User: The target is a beta-hydroxyacyl-ACP dehydratase from Betaproteobacteria.

Target sequence: MPFETTWAVAPDHPAFAGHFPGAPILPGVVLLDTVLLWAETVTDSVAGQIGNAKFLSPVRPGDLLTLALVCATPGNARFDIGCGSRKVATGQLSLTPRVLP

Starting nanobody: QVQLQESGGGLVQAGDSLRLSCAASGRTFSIEMMGWFRQAPGKEREFVAGITFEPVFLHYADFVKGRFTISRDNVKNTVYLQMNSLKPEDTAVYYCAAGLRMGRPYDPEEYDYWGQGTQVTVSS

Backbone model:
């Protein structure tokens, strides 16, 4: 079941401070943390470690990103992040549905 | 408590644009997402668009993607729905909703407060 959302990266996002002066770039860890949060929310799951992450282009203040998640097999998903036609990042993650006691 | 007031509805011709506004008041610091839903006569209420506040995720129903845009201006208590290329099938009462936790924006059960609705009528 594919999932897609748009992430509007705030021009004043605090992660740009100091990273880097004169050339603000969103840290890769912030990208991955955001993907994990989104994936857990839309699938009602606990996300595992991200595997095979590739960072293909930088994210700048105000970028409008497309996050896509494809759950082709149970418990495993591939994510793709783009900005328009530009590829930003790809990778894989595991998802475990939440089980209430 | 949170109160929501929609505005901007009206009667327009097919192909026209409208901009809906939803002003939130009360304990607005606790809002983490807002969304728009609609209900046509004799039909079930359906999701139109949603926005989370941090991170800013935008989500659209398949039938309106590309024609409608949800946004939140510099006044963080108001969200908008810009509706372009309106069709007669867009005729409905449009409801604003607010959620106190970030959740699935397309799921009405994720929202805690609802506005009274604003009528949009699109004639052929």
């Amino acid at each position: 079941m594919p999932f897609e959302t748009t992430w509007a990266v705030a021009p004043d996002h605090p992660a740009f401070a100091g990273h880097f002066p004169g050339a603000p770039i969103l840290p890769g860890v912030v990208l991955l943390d955001t993907v994990l949060l989104w994936a857990e929310t839309v699938t009602d799951s606990v996300a595992g470690q991200i595997g095979n992450a590739k960072f293909l282009s930088p994210v700048r203040p105000g970028d409008l990103l497309t996050l896509a998640l494809v759950c082709a097999t149970p418990g495993n998903a591939r994510f793709d992040i783009g900005c328009g036609s530009r590829k930003v990042a790809t990778g894989q993650l595991s998802l475990t549905p939440r089980v209430l006691p | 408590q949170v109160q929501l007031q929609e505005s901007g509805g009206g009667l327009v011709q097919a192909g026209d644009s409208l901009r809906l506004s939803c002003a939130a008041s009360g304990r607005t610091f606790s809002i983490e997402m807002m969304g728009w839903f609609r209900q046509a006569p004799g039909k079930e209420r359906e999701f139109v668009a949603g926005i989370t506040f941090e991170p800013v995720f935008l989500h659209y129903a398949d039938f309106v993607k590309g024609r409608f845009t949800i946004s939140r201006d510099n006044v963080k208590n108001t969200v908008y729905l810009q509706m372009n290329s309106l069709k007669p099938e867009d005729t409905a009462v449009y409801y604003c909703a607010a959620g106190l936790r970030m959740g699935r924006p397309y799921d009405p059960e994720e929202y805690d407060y609802w506005g009274q609705g604003t009528q949009v009528t699109v004639s052929s």

Every structure and every verdict on binding here comes from computation, not measurement.

What does F57->M do to the nanobody, numbering sequentially along each chain?

Expert: Predicted binding is far weaker. The binder's F57, in CDR2, nestles between the target's strand residues T5 and W7 and helix residues T34 and W38. With methionine, no reliable placement of the binder emerges. A flexible chain probably cannot replace a flat ring in this aromatic site, and the starting design remains the incumbent.

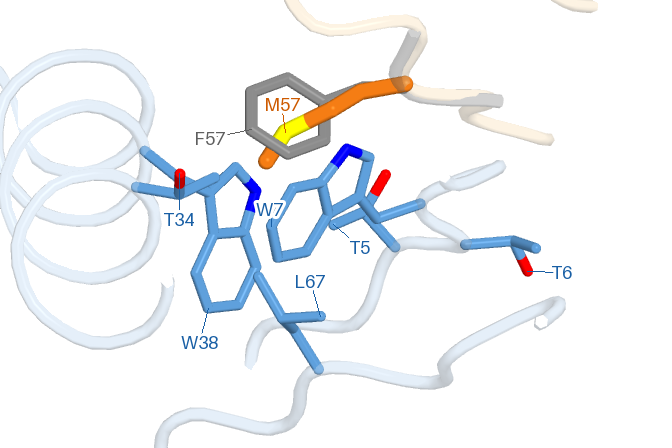
F57->M beside target T5, W7, T34 and W38, with the old side chain gray, the new one orange and target residues blue. Only one of the repeated predictions is pictured each time, with dashes for its possible hydrogen bonds; the text counts only contacts that most of the models share.

User: How about V56->S + L58->Q + G103->S?

Expert: The modelled interface deteriorates, so the mutations are dropped. In CDR2, S56 loses valine's backbone hydrogen bond and packing with target A8. Q58 still bonds to target T5 and T6, but without leucine's packing or backbone pairing at T6. In CDR3, S103 only grazes target T41, as glycine does. Binder R104 trades target V42 for a salt bridge with D44, and binder H59 changes partners. Frayed strand pairing may be the cost, though no single mutation can be blamed.

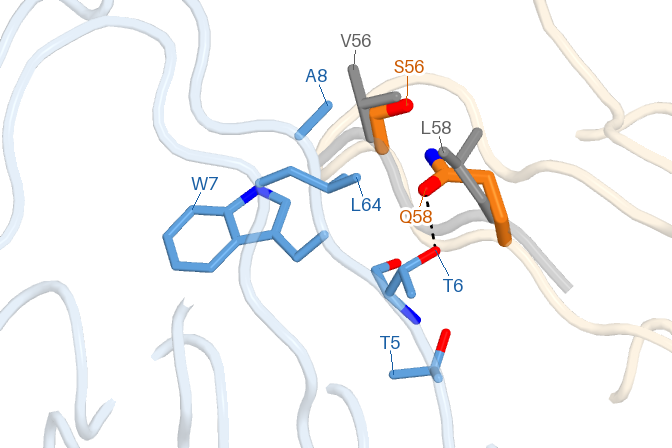
L58->Q and V56->S near target T5, T6, W7 and A8.

User: What happens with E54->P?

Expert: It comes out behind in the prediction. Binder E54, in CDR2, only brushes target H13, and proline loses that touch, while binder H59 moves its hydrogen bond from target E4 to T5. These small changes explain little; a second proline beside the binder's P55 may constrain the loop awkwardly.

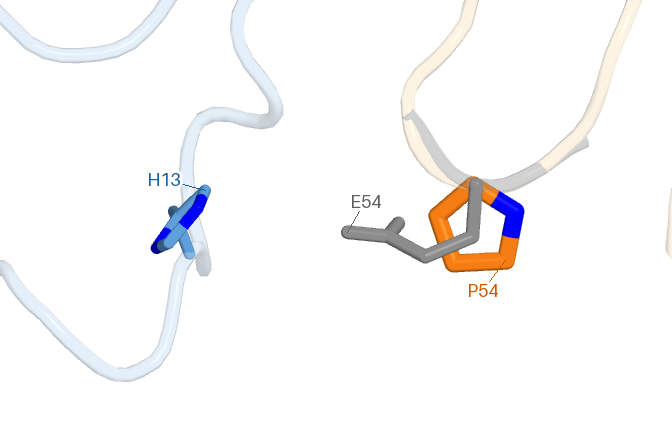
E54->P near target H13.

User: And L58->E?

Expert: This is predicted to destabilize the complex severely, leaving no trustworthy binding mode. Binder L58 hydrogen-bonds through its backbone to target T5 and T6 and lays its side chain against T6. Glutamate could in principle keep those bonds, so the likely trouble is a charge replacing nonpolar cover over the strand.

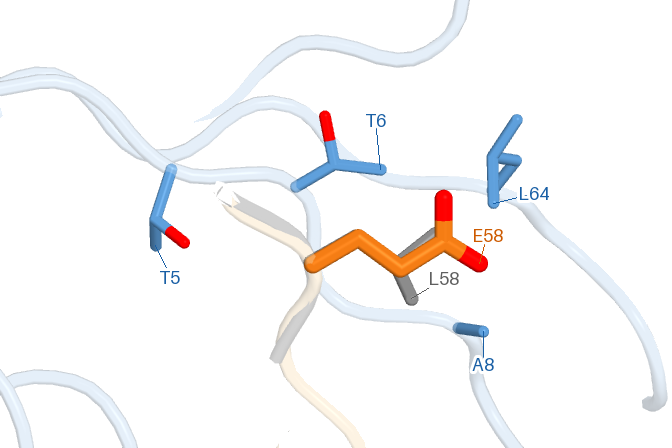
L58->E, laid onto the earlier design's pose, near target T5, T6 and A8.

User: What about F53->L + E54->K + V56->E, all in CDR2?

Expert: Predicted binding is weaker, and the incumbent stays. Binder position 53 has no lasting target contact with either residue, and K54 loses the faint touch on target H13. E56 keeps valine's backbone bond and packing with target A8. The contacts therefore neither explain the decline nor single out a mutation.

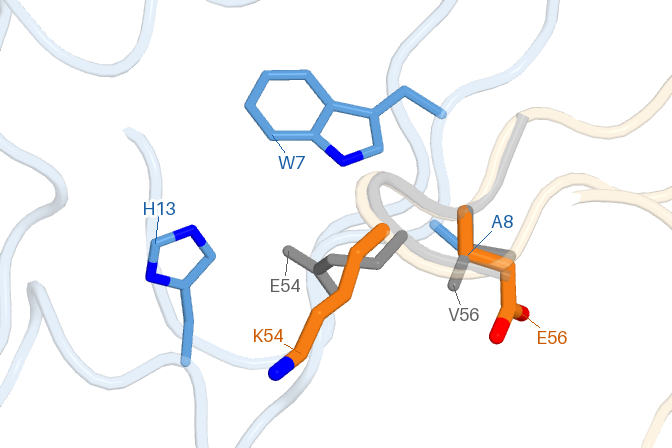
V56->E and E54->K near target W7, A8 and H13.

User: How does Y106->W fare?

Expert: The modelled interface improves, making this the new incumbent. In the binder's CDR3, tyrosine only skims target F3 and V42, whereas tryptophan settles against both and reaches W38 too. Its larger ring system probably covers this hydrophobic patch, shared by strand and helix, more fully.

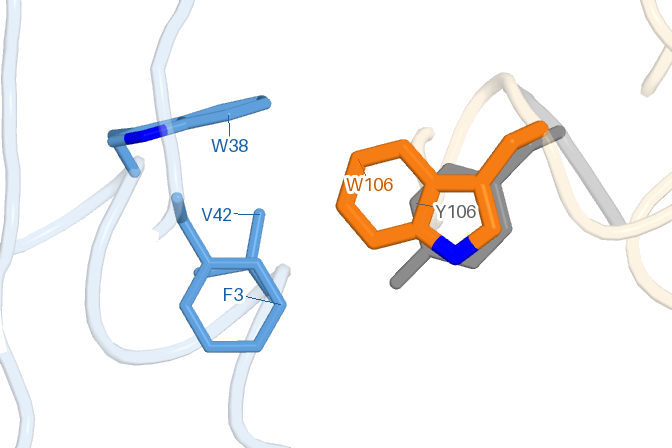
Y106->W beside target F3, W38 and V42.

User: What does G103->I do?

Expert: It falls far behind the incumbent in the prediction. Glycine lightly touches target T41, while isoleucine presses against D44 in a target loop. Binder H59 turns to target T5, and binder F57 loses a contact it makes with target L67 in the incumbent. A branched side chain may disturb the fit in this setting, but the contacts hardly account for so large a drop.

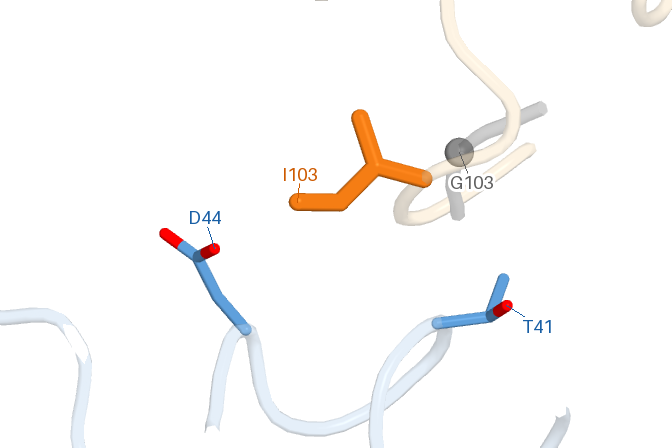
G103->I near target T41 and D44.

User: And F29->S + E32->K + W106->Y?

Expert: The set is predicted to destabilize the complex and is left behind. Binder positions 29 and 32, in CDR1, have no persistent target contact before or after. Returning to tyrosine gives up the packing against target F3, W38 and V42. That plausibly explains the loss, given the earlier tryptophan step, although the CDR1 mutations may contribute.

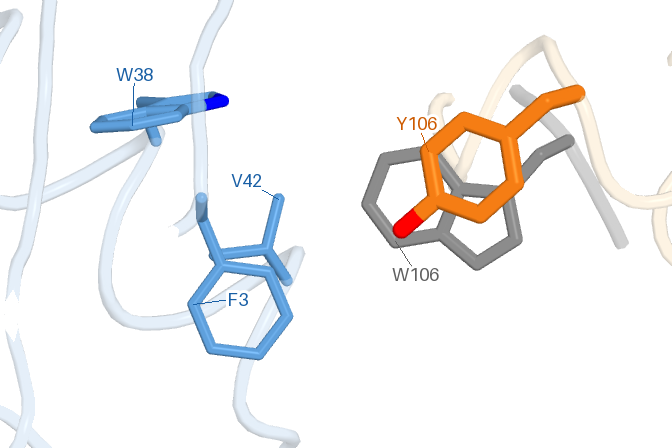
W106->Y beside target F3, W38 and V42.

User: What comes of E110->D?

Expert: Predicted binding is essentially unchanged, so the incumbent keeps E110. Neither acid at this CDR3 position engages the target. Binder M102 picks up contact with target T41, to no evident benefit.

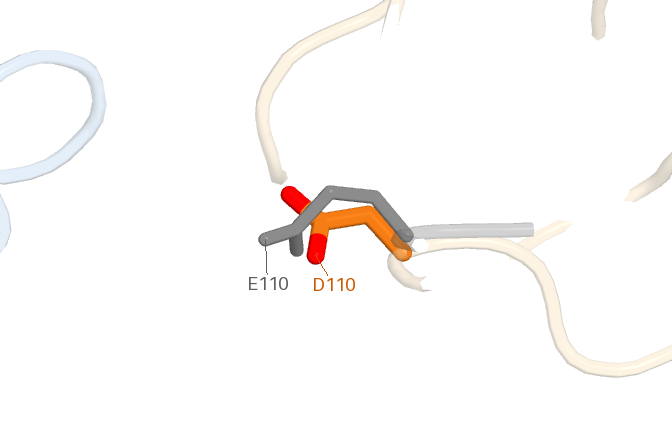
E110->D, with no target residue close enough to draw.

User: How about R104->A?

Expert: The modelled interface deteriorates, and arginine stays. In CDR3, binder R104 rests against V42 of the target helix, while alanine merely brushes T41. Binder W106 also loses contact with target W38. Arginine's long aliphatic stem probably supplies packing that a methyl group cannot.

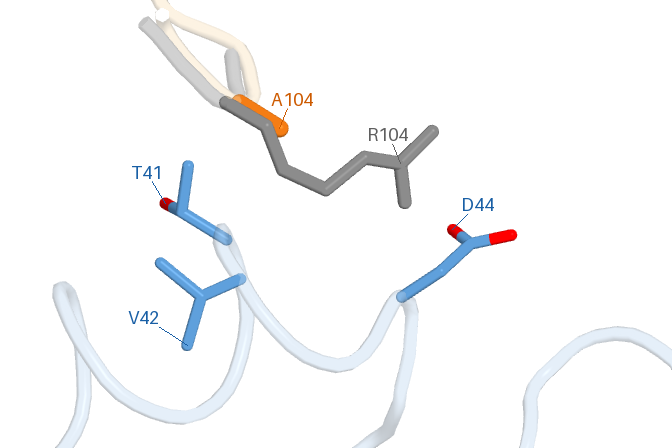
R104->A near target T41, V42 and D44.

User: What happens with F57->Y + L58->F + G103->H?

Expert: Predicted binding is much weaker, with no dependable docked arrangement. In the incumbent, F57 lies among target T5, W7, T34, W38 and L67, L58 follows the target strand, and G103 skims target T41. An added hydroxyl and bulkier neighbours could crowd these sites, but their effects cannot be separated.

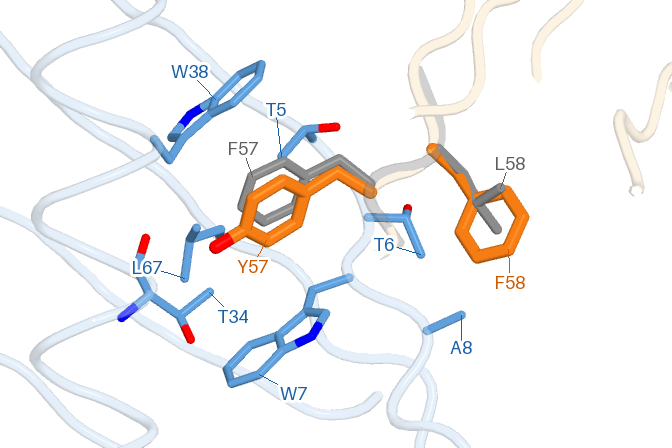
F57->Y and L58->F, laid onto the earlier design's pose, near target T5, T6, W7, T34 and W38.

User: And F57->Y + L58->Y + G103->F?

Expert: This too comes out far behind in the prediction, again without a credible placement. The same binder positions change, so the same strand and helix contacts are at stake. Both sets share tyrosine at 57, which makes it a suspect, but both also put rings at 58 and 103. Neither is kept.

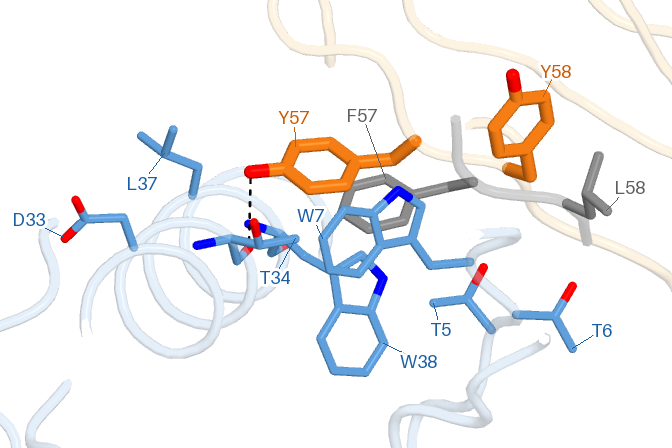
F57->Y and L58->Y near target T5, T6, W7, T34 and W38.

User: What about G103->N?

Expert: Predicted binding is weaker, so glycine stays. Asparagine touches target T41 just as faintly, while binder R104 and W106 both lose their packing against target V42. The effect seems indirect, perhaps through a change in the shape of CDR3.

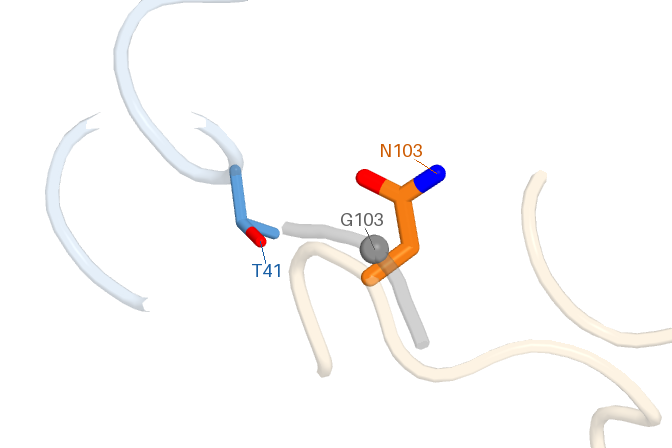
G103->N near target T41.

User: How does E32->K + H59->D + G103->I fare?

Expert: The combination is predicted to stabilize the complex and becomes the incumbent. In CDR2, binder H59 hydrogen-bonds to the backbone of target E4, whereas D59 bonds to T5. Binder I103 leans on target D44, position 32 stays out of contact, and W106 loses target W38.

Since G103->I alone fares so poorly in the prediction, its effect appears to depend on its companions. The D59 bond may help, but neither H59->D nor E32->K is tested alone.

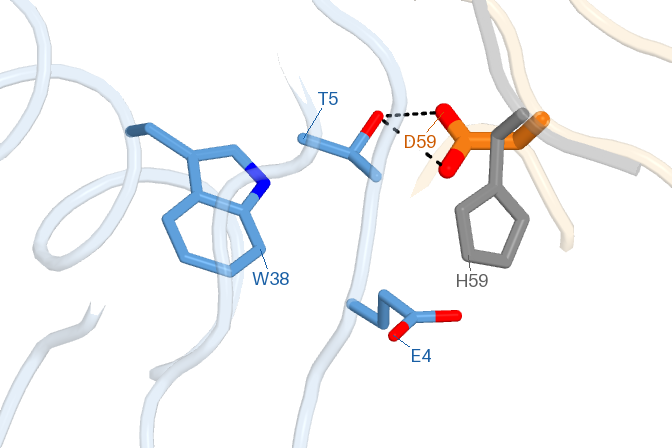
H59->D near target E4, T5 and W38.

User: What does E54->R do?

Expert: The modelled interface holds about level, and the mutation is not adopted. Binder E54 has no stable target contact in this incumbent, and arginine only just reaches L37 on the target helix. Charge here seems to matter little, which fits a backbone explanation for the proline result.

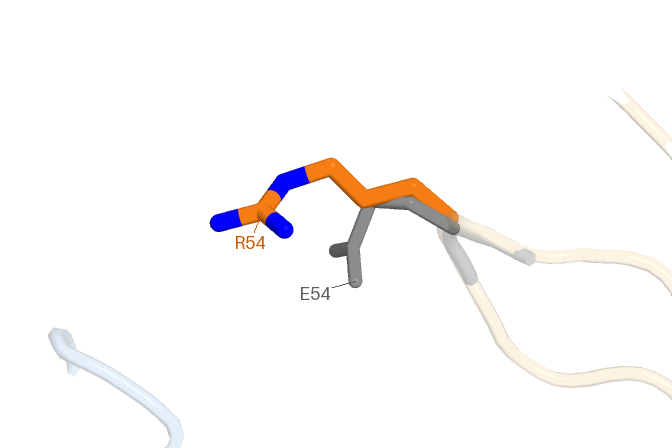
E54->R, with no target residue near enough to show.

User: And T52->S?

Expert: It comes out ahead in the prediction and takes over as incumbent. Neither residue at this CDR2 position keeps contact with the target, and binder M102 and I103 actually lose their packing against target L37 and D44, respectively. The contacts do not explain the gain. Removing a methyl group might let CDR2 settle more comfortably.

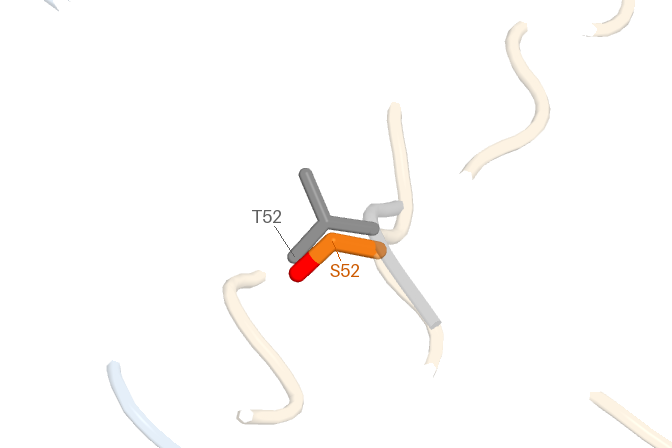
T52->S, with no target residue within drawing range.

User: What happens with P55->V?

Expert: Predicted binding is far weaker, and proline is retained. Binder P55, in CDR2, tucks against target W7, T34 and L37. Valine keeps W7 but exchanges the other contacts for W38, and the binder sits differently on the target. Proline's compact ring probably both fits this spot and holds the loop in shape.

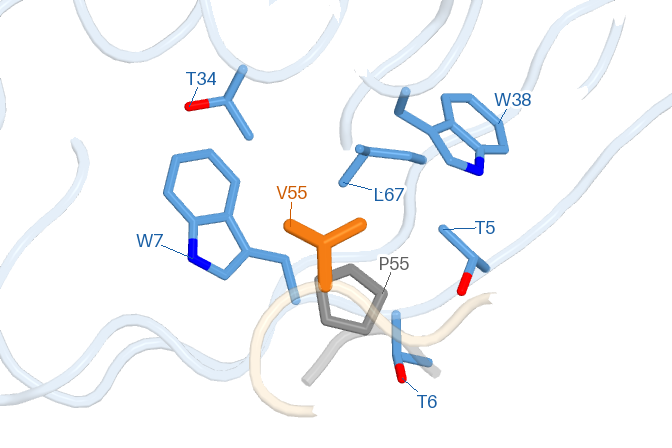
P55->V, with the old binder laid onto the new pose, near target W7, T34 and W38.

User: Which design is best overall?

Expert: The one carrying E32->K + T52->S + H59->D + G103->I + Y106->W. Its predicted binding is far stronger than the starting nanobody's, and its interface is modelled with confidence.

Its sequence: QVQLQESGGGLVQAGDSLRLSCAASGRTFSIKMMGWFRQAPGKEREFVAGISFEPVFLDYADFVKGRFTISRDNVKNTVYLQMNSLKPEDTAVYYCAAGLRMIRPWDPEEYDYWGQGTQVTVSS

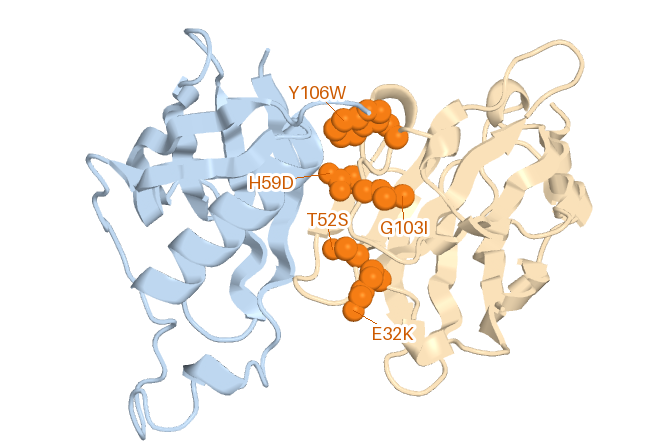
The whole final complex, with the target pale blue, the binder pale orange and side chains that differ from the start as orange spheres.

User: What does this target want from a binder?

Expert: The predictions favor a CDR2 that pairs with the target's strand while filling the space beside its helix. Binder V56 and L58 make backbone bonds to target A8 and T6, with nonpolar leucine preferred over glutamate at 58. Proline at 55 fits against target W7, T34 and L37, and phenylalanine at 57 against T5, W7, T34 and W38. Binder D59 adds a hydrogen bond to target T5, though its separate value is unknown.

In CDR3, they favor a long side chain at 104, arginine here, against target V42, and a large aromatic at 106, tryptophan, over target F3 and V42. Serine is preferred to threonine at binder position 52, apparently for indirect reasons.

They disfavor proline at binder position 54, valine at 55, methionine at 57, glutamate at 58, alanine at 104, and the combined aromatic substitutions at 57, 58 and 103. Position 103 calls for care: asparagine or isoleucine alone weakens predicted binding, and isoleucine comes out ahead only alongside K32 and D59.